Antibody variants against a putative Se/S carrier protein-like domain

The target was a putative Se/S carrier protein-like domain-containing protein from Bacillota: MTTCAVFRSRSQALSFASRLSASGVRVSVVPAPKEAGIGCGLCVKFSSRDYSKARTILSMYGYDSFRGFFG

The starting antibody Fv, with heavy (HC) and light (LC) chains each numbered sequentially: VH: EVQLQQSGAELVRPGALVKLSCKASGFTSTHQVTHWVKQRPEQGLELIGWIFTYFDVIIYDPKFQDKASITADTSSNTAYLQLSSLTSEDTAVYYCARDENFTKLYWGQGTTLTVSS VL: DIKMTQSPSSMSASLGESVTITCKASRDINNELSWYQQKPWKSPKTLIYYASNLDDGVPSRFSGSGSGQDYSLTISSLESDDTATYYCLQDFTDYDTFGSGTKLELK

Predicted complex (target, then binder):
């Protein structure tokens, strides 16, 4: 199972992906899925088992372009 | 100290394929986005696309989706732009530009491509 | 996709004057806008990043301002070396968009 964290900002998506990867999570970055309804943006994909790590990083830093988890 | 060295000028025939290179040195982070930018004679700057090799992410401007292929070799710290099915519309200067930690861009010197029959 | 509207397309000004170049984004770009100077036959040179941060070695007579959708580059006390074309760039979303450029000539 994979989860997709969606961002409108490129720099925020790549920064979040880098921080999540540094915590030991395997990540990939793809264009945001159409189901997210944002038109353009990036999705940071990771295993759903690492959801708590992802939420911790989101709470520690200002990600005002974050639009939600999908998948 | 930070440098982007681009490959030399190219003169090619229509229908050909060309691969341009951009070698980076002096960057201290592994988190860089490398951009390829086109500028036709006396025209403005247009993004072709960008690559972030840390996650193997490549994004193209839609108008270049079927024209350009961006790759990178992390061992040599070199990014590449391949252009296919060349026409006179591809005659331009091509720049690489690279950030460090998602901040400001550093620019290469540009590579002139001339497509001539 | 974010459209950048840069104005004016060209301008003339005298030494010592101040000029302002504007870029309007079609959506809020959260200050992820930069300004570049390009002289003939040269690569672009970074002036301003993140809307208002002056790059190293750029004279303080260059300044950037704005937020949301509306951004400006101001050049005060113009010098002959400022003859160039100026571009804005947004890199907020998945792919970058340049303004169309402003050609500045000194009288």
């Amino acid at each position: 199972m994979t989860t997709c964290a969606v961002f409108r900002s490129r720099s925020q998506a790549l920064s979040f992906a880098s921080r999540l990867s540094a915590s030991g999570v395997r990540v990939s970055v793809v264009p945001a899925p159409k189901e997210a309804g944002i038109g353009c943006g990036l999705c940071v994909k990771f295993s759903s088992r690492d959801y708590s790590k992802a939420r911790t990083i989101l709470s520690m830093y200002g990600y005002d372009s974050f639009r939600g988890f999908f998948g | 100290e930070v440098q982007l060295q681009q490959s030399g000028a190219e003169l090619v025939r229509p229908g050909a394929l060309v691969k341009l290179s951009c070698k980076a040195s002096g960057f201290t982070s592994t988190h860089q986005v490398t951009h390829w930018v086109k500028q036709r004679p006396e025209q403005g700057l247009e993004l072709i696309g960008w690559i972030f090799t840390y996650f193997d992410v490549i994004i193209y401007d839609p108008k270049f989706q079927d024209k350009a292929s961006i790759t990178a070799d992390t061992s040599s710290n070199t990014a590449y732009l391949q252009l296919s099915s060349l026409t006179s519309e591809d005659t331009a200067v091509y720049y690489c530009a690279r950030d460090e930690n998602f901040t400001k861009l550093y620019w290469g010197q540009g590579t002139t491509l001339t497509v001539s029959s | 996709d974010i459209k950048m509207t840069q104005s004016p397309s060209s301008m003339s000004a005298s030494l010592g004057e101040s000029v302002t170049i504007t870029c309007k984004a079609s959506r809020d770009i959260n200050n992820e806008l930069s300004w570049y100077q390009q002289k003939p036959w040269k690569s672009p040179k970074t002036l301003i990043y993140y809307a208002s941060n002056l790059d190293d070695g750029v004279p303080s007579r260059f300044s950037g301002s704005g937020s949301g959708q509306d951004y400006s580059l101001t050049i005060s006390s113009l010098e002959s070396d400022d003859t160039a074309t100026y571009y804005c760039l947004q890199d907020f979303t998945d792919y970058d968009t340049f303004g169309s450029g402003t050609k500045l000539e000194l009288k």

Every structure and binding effect described here was computed, not measured.

We begin with HC F55→W/LC T93→S. HC F55, in CDR-H2, lay against target A17, S18, S21, V27 and V29, while LC T93, in CDR-L3, touched target C40. In the prediction, the pair appeared to compromise binding. No reliable pose emerged. Tryptophan may have been too bulky, but the two effects could not be separated.

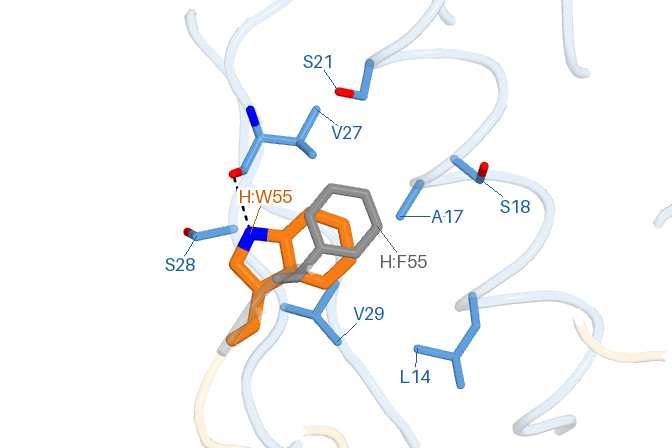
HC F55→W near target A17, S18, V27 and V29, with the old side chain gray, the new one orange and target residues blue. The close-ups each come from a single predicted structure, whose polar contacts are dashed; the discussion ignores those that don't recur across predictions.

Next came HC F102→Y/LC D91→Y. HC F102, in CDR-H3, rested on target helix residues S11, L14 and S15, and LC D91 formed a salt bridge with target R10. The predicted interaction was essentially unaffected. HC Y102 traded target S15 for a hydrogen bond to S18, and LC Y91 only grazed target R10. Gains and losses may have cancelled.

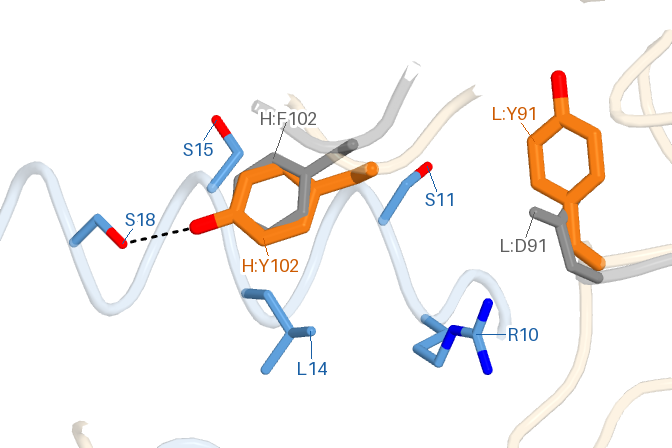
HC F102→Y/LC D91→Y with target R10, S11, L14, S15 and S18.

HC F52→R/LC D91→Y paired the same replacement of the salt-bridging aspartate with a change to the CDR-H2 ring covering target L14. This binder was predicted to be looser than the current lead, still the starting design, and its placement was uncertain. Since LC Y91 had just been tolerated, suspicion fell on putting a charge against leucine.

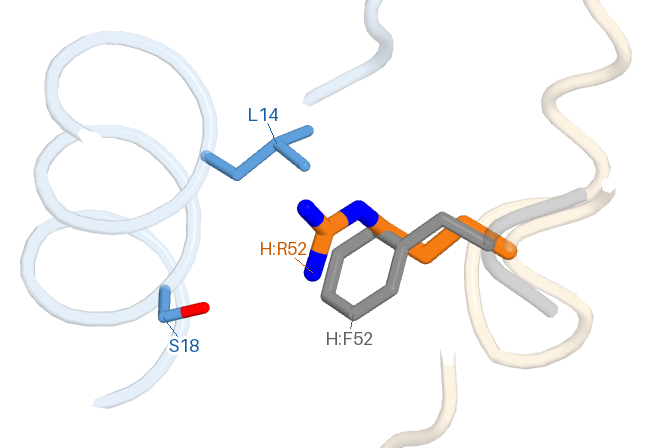
HC F52→R near target L14 and S18, overlaid on the lead's pose.

HC F52→L/HC V57→P changed the residues touching target L14 and V29, respectively. Their modelled effect was to weaken binding. The complex could not be modelled with confidence. Both replacements were nonpolar, but proline restricts the backbone and may have distorted CDR-H2.

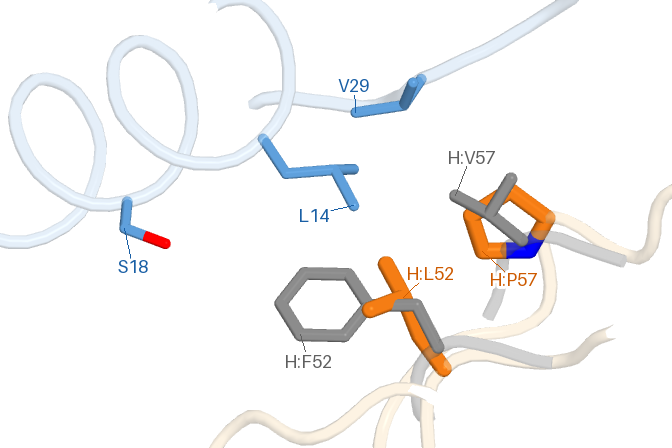
HC F52→L/HC V57→P near target L14 and V29, overlaid on the lead's pose.

HC F102→Y/LC D96→T altered the ring on the target helix and another aspartate paired with target R10. Computationally, the combination appeared neutral. HC Y102 kept the old contacts and hydrogen-bonded to target S18, LC T96 hardly reached target R10, and HC W50 lost target L42. Again, a salt bridge seemed replaceable.

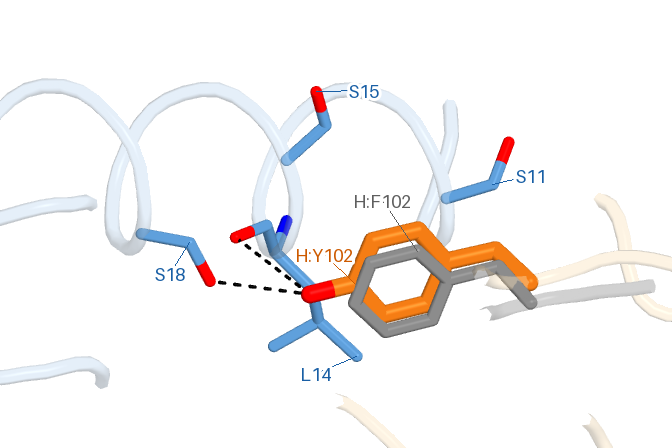
HC F102→Y with target S11, L14, S15 and S18.

In HC F52→I/LC R27→W, the original residues were the ring on target L14 and a CDR-L1 arginine near the like-charged target R8. The modelled interaction stayed about the same. HC I52 made no lasting contact, while LC W27 settled against target R8. HC Y54 gained a hydrogen bond to target S21 as HC F55 left it. Relieving charge repulsion perhaps offset the lost packing.

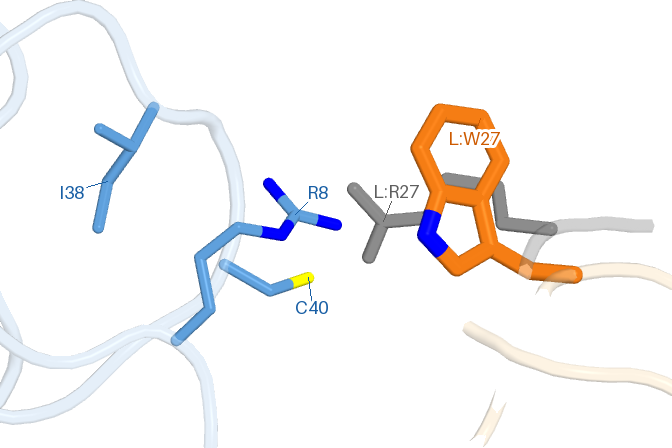
LC R27→W with target R8, I38 and C40.

HC T34→S/LC D91→S involved a CDR-H1 residue with no stable target contact and, once more, the partner of target R10. The binder was predicted to be tighter and became the current lead. HC S34 stayed clear of the target and LC S91 merely brushed R10, but LC D94 gained a backbone-to-backbone hydrogen bond with target C40. CDR-L3 may have settled more comfortably, though neither mutation could be credited alone.

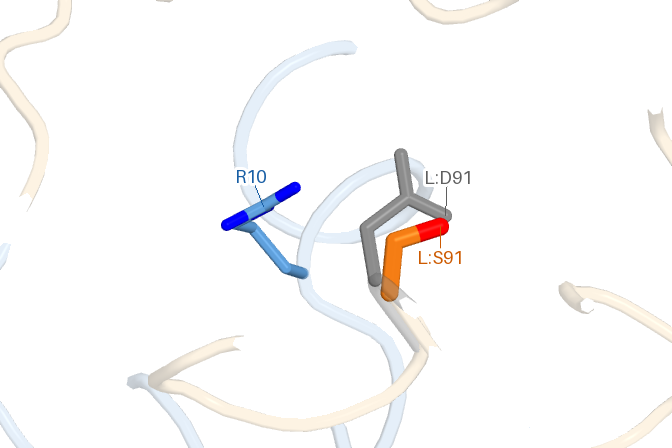
LC D91→S beside target R10.

LC T93→E then replaced the threonine touching target C40. Its predicted effect was to weaken binding. The glutamate kept that contact and formed a salt bridge with target R8, and HC F55 picked up target V29, but the backbone bond from LC D94 to target C40 disappeared. That bond apparently mattered more than the added charge pair.

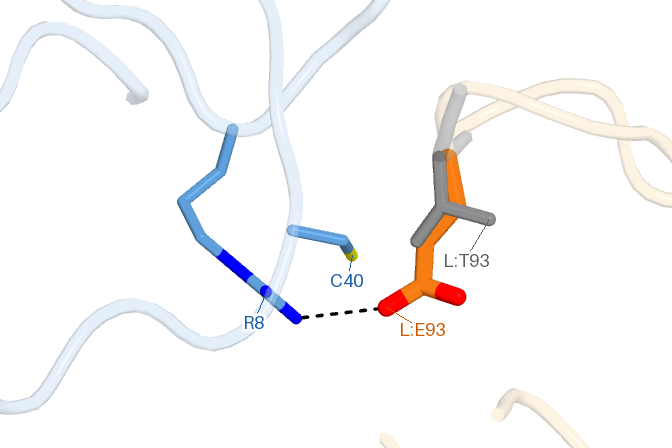
LC T93→E with target R8 and C40.

HC W50→L/LC S91→Q changed a CDR-H2 tryptophan spanning target R10, L14 and L42, and the serine at the edge of target R10. The pair appeared to compromise predicted binding severely. No trustworthy pose remained. Leucine probably could not replace a broad ring that meets both arginine and nonpolar neighbors, though the glutamine may have contributed.

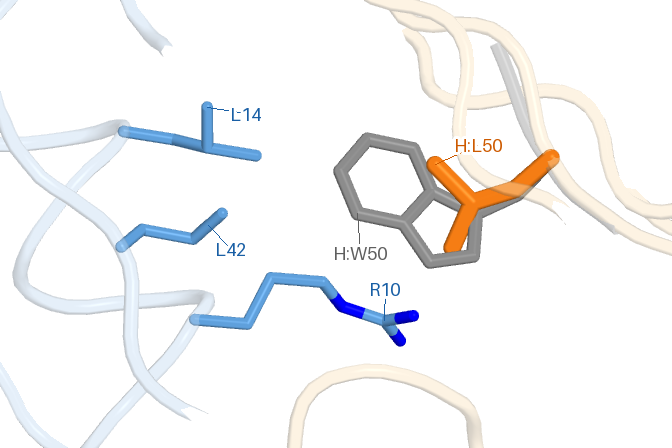
HC W50→L near target R10, L14 and L42, overlaid on the lead's pose.

HC V57→M/LC S91→W enlarged the valine on target V29 and the serine beside target R10. The computed interaction suffered. Without a dependable pose, crowding at either site was only a guess.

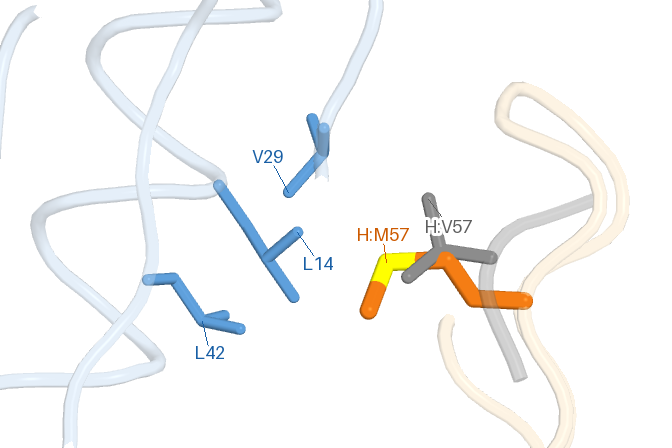
HC V57→M with target L14, V29 and L42.

HC V33→W/LC S91→Y put rings where small residues had lightly touched target L14 and R10, respectively. This binder was expected to be looser than the current lead, and it had no well-defined placement. LC Y91 had been tolerated in an earlier background, so the CDR-H1 tryptophan was a plausible cause, as was losing the serine.

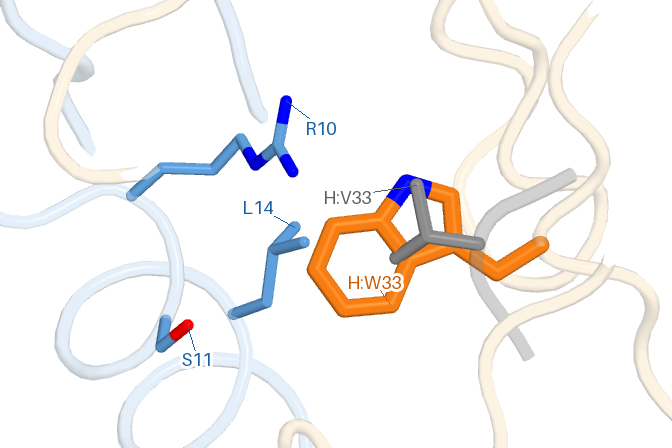
HC V33→W with target R10, S11 and L14.

LC T93→N returned to the threonine against target C40. Its modelled effect was weaker binding. Asparagine still touched the cysteine, yet the neighboring backbone bond from LC D94 vanished, just as with glutamate. Side chains longer than threonine seemed to disturb how the two loops met.

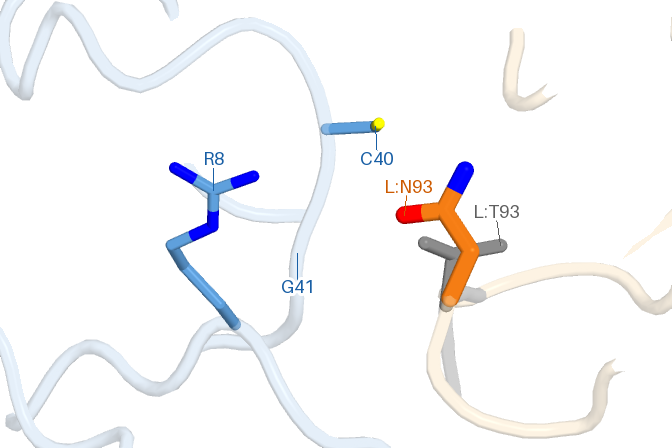
LC T93→N with target R8, C40 and G41.

HC F102→Y/LC F92→L changed the ring on the target helix and a CDR-L3 ring that lay on target R8 and S9 while its backbone bonded to that of R10. In the model, this appeared to compromise binding. HC Y102 again bonded to target S18, and HC F55 gained target V29. However, LC L92 no longer reached target R8, HC W50 lost target L14, and LC D94 lost its bond to target C40. With HC Y102 tolerated before, leucine was the likelier cause.

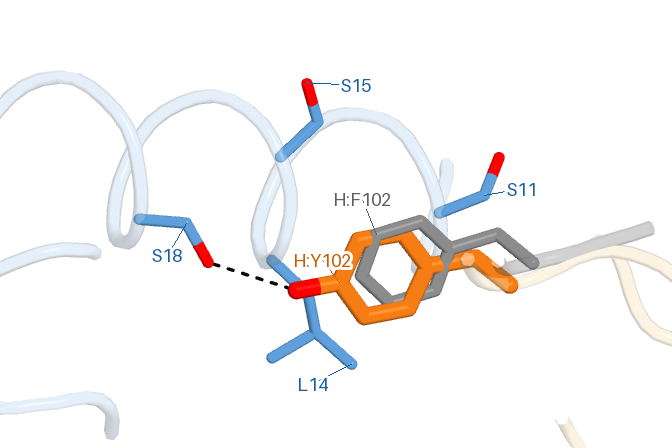
HC F102→Y with target S11, L14, S15 and S18.

HC F55→S replaced the ring then touching target A17, S18, S21 and V27. The predicted interaction suffered greatly. No convincing pose was found, suggesting that a small polar residue could not cover the nonpolar patch at target A17 and V27.

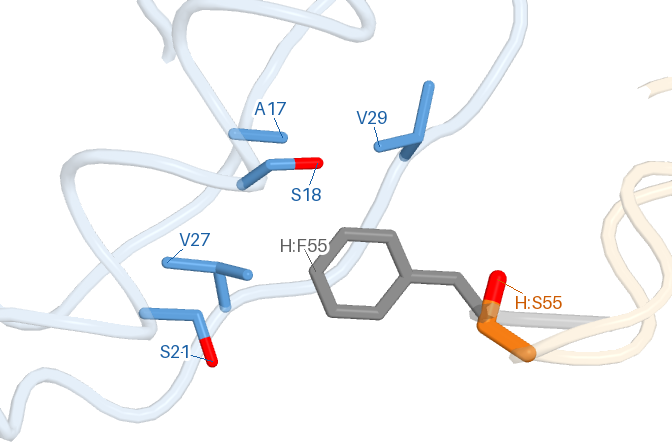
HC F55→S near target A17, S18, S21 and V27, overlaid on the lead's pose.

LC F92→Y/LC D94→A altered the ring on target R8 and S9 and the aspartate that touched and backbone-bonded to target C40. The binder was predicted to be far tighter and became the current lead. LC Y92 preserved its predecessor's contacts, and LC A94 kept the backbone bond while packing against target L42. LC D1 and LC Y95 reached target C40, although HC F55 left target S21. Alanine plausibly suited these nonpolar surroundings better than a carboxylate, but the tyrosine may share the credit.

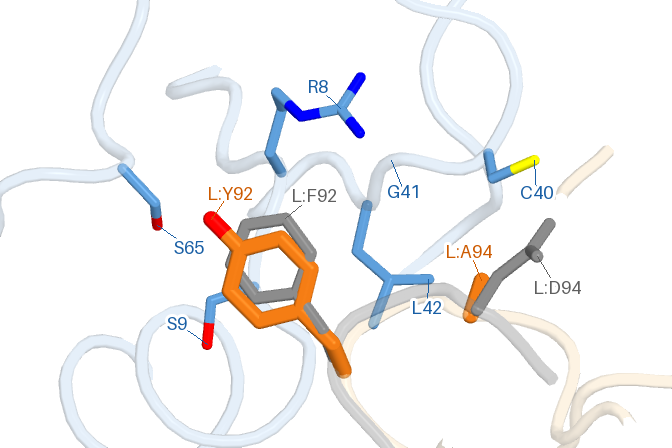
LC F92→Y/LC D94→A with target R8, S9, C40 and L42.

LC T93→S/LC D96→S trimmed the contact residue at target C40 and the remaining LC aspartate paired with target R10. The modelled effect was to strengthen binding, and both were carried forward. LC S93 still touched target C40, though LC D1 no longer did. LC S96 scarcely met target R10, which instead formed a salt bridge with HC D99. Smaller side chains may have eased the fit of CDR-L3. The result also made HC W55 the likelier problem in the first variant.

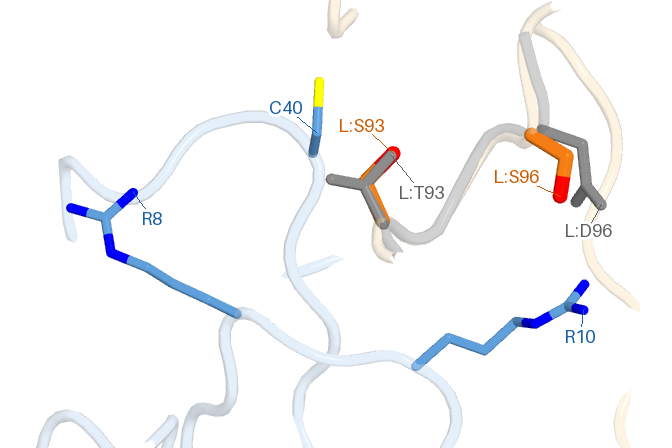
LC T93→S/LC D96→S with target R8, R10 and C40.

HC F55→L changed the ring now lying across target A17, S18, V27 and V29. By prediction, it appeared to boost binding, and this became the current lead. Leucine touched only target A17 and V27, and the salt bridge from HC D99 to target R10 was lost. The contacts alone did not explain the gain, though a compact nonpolar side chain may simply have fitted better.

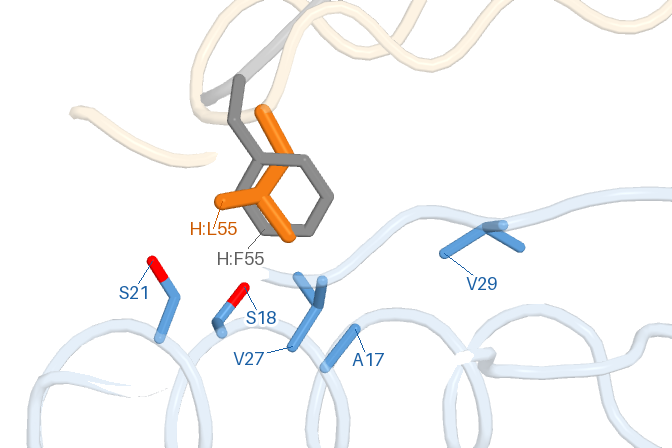
HC F55→L with target A17, S18, V27 and V29.

HC F52→S/HC L55→Q made polar the residues covering target L14 and the target's A17 and V27 patch. The predicted interaction suffered badly. HC S52 held no consistent contact, HC Q55 shifted to target L14, and HC I59 lost target V30. The returning salt bridge between HC D99 and target R10 apparently could not compensate for the lost nonpolar packing.

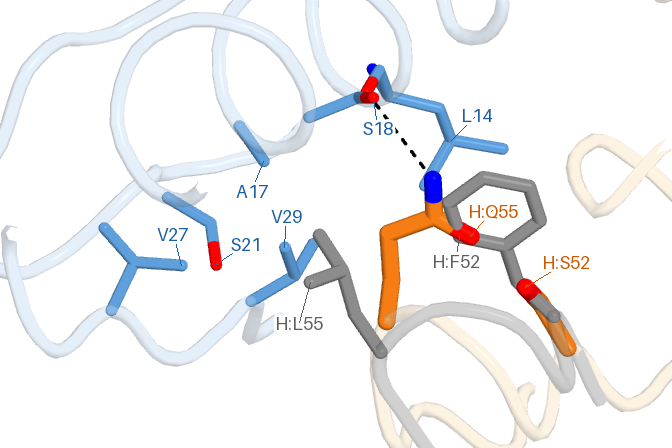
HC F52→S/HC L55→Q with target L14, A17 and V27.

The best design therefore carried HC T34→S/F55→L and LC D91→S/F92→Y/T93→S/D94→A/D96→S. It had a confidently modelled interface and far better predicted binding than the start.

Its sequence was: VH: EVQLQQSGAELVRPGALVKLSCKASGFTSTHQVSHWVKQRPEQGLELIGWIFTYLDVIIYDPKFQDKASITADTSSNTAYLQLSSLTSEDTAVYYCARDENFTKLYWGQGTTLTVSS VL: DIKMTQSPSSMSASLGESVTITCKASRDINNELSWYQQKPWKSPKTLIYYASNLDDGVPSRFSGSGSGQDYSLTISSLESDDTATYYCLQSYSAYSTFGSGTKLELK

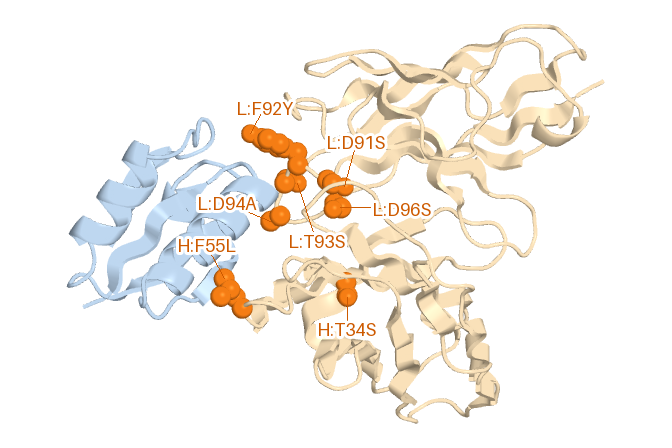
The final complex, with the target pale blue, the binder pale orange and side chains differing from the start as orange spheres.

So what did this target want? The predictions favored nonpolar cover from CDR-H2: tryptophan at HC 50 over target R10, L14 and L42, phenylalanine at HC 52 on target L14, and leucine at HC 55 on target A17 and V27. HC V57 and I59 continued that surface along the target strand. Either phenylalanine or tyrosine served at HC 102 against the helix, while HC H31, HC H35 and LC E32 supplied hydrogen bonds to target S18, R10 and S11, respectively.

In CDR-L3, they favored an aromatic ring at LC 92, small uncharged residues at LC 91, 93, 94 and 96, and backbone hydrogen bonds to target R10 and C40. They argued against polar residues at HC 55 and longer side chains at LC 93 and, less certainly because the mutations came in pairs, against polar residues at HC 52, shrinking HC 50 or enlarging HC 33. Salt bridges to the target's arginines were not worth sacrificing packing or backbone bonds for, and the best design had none.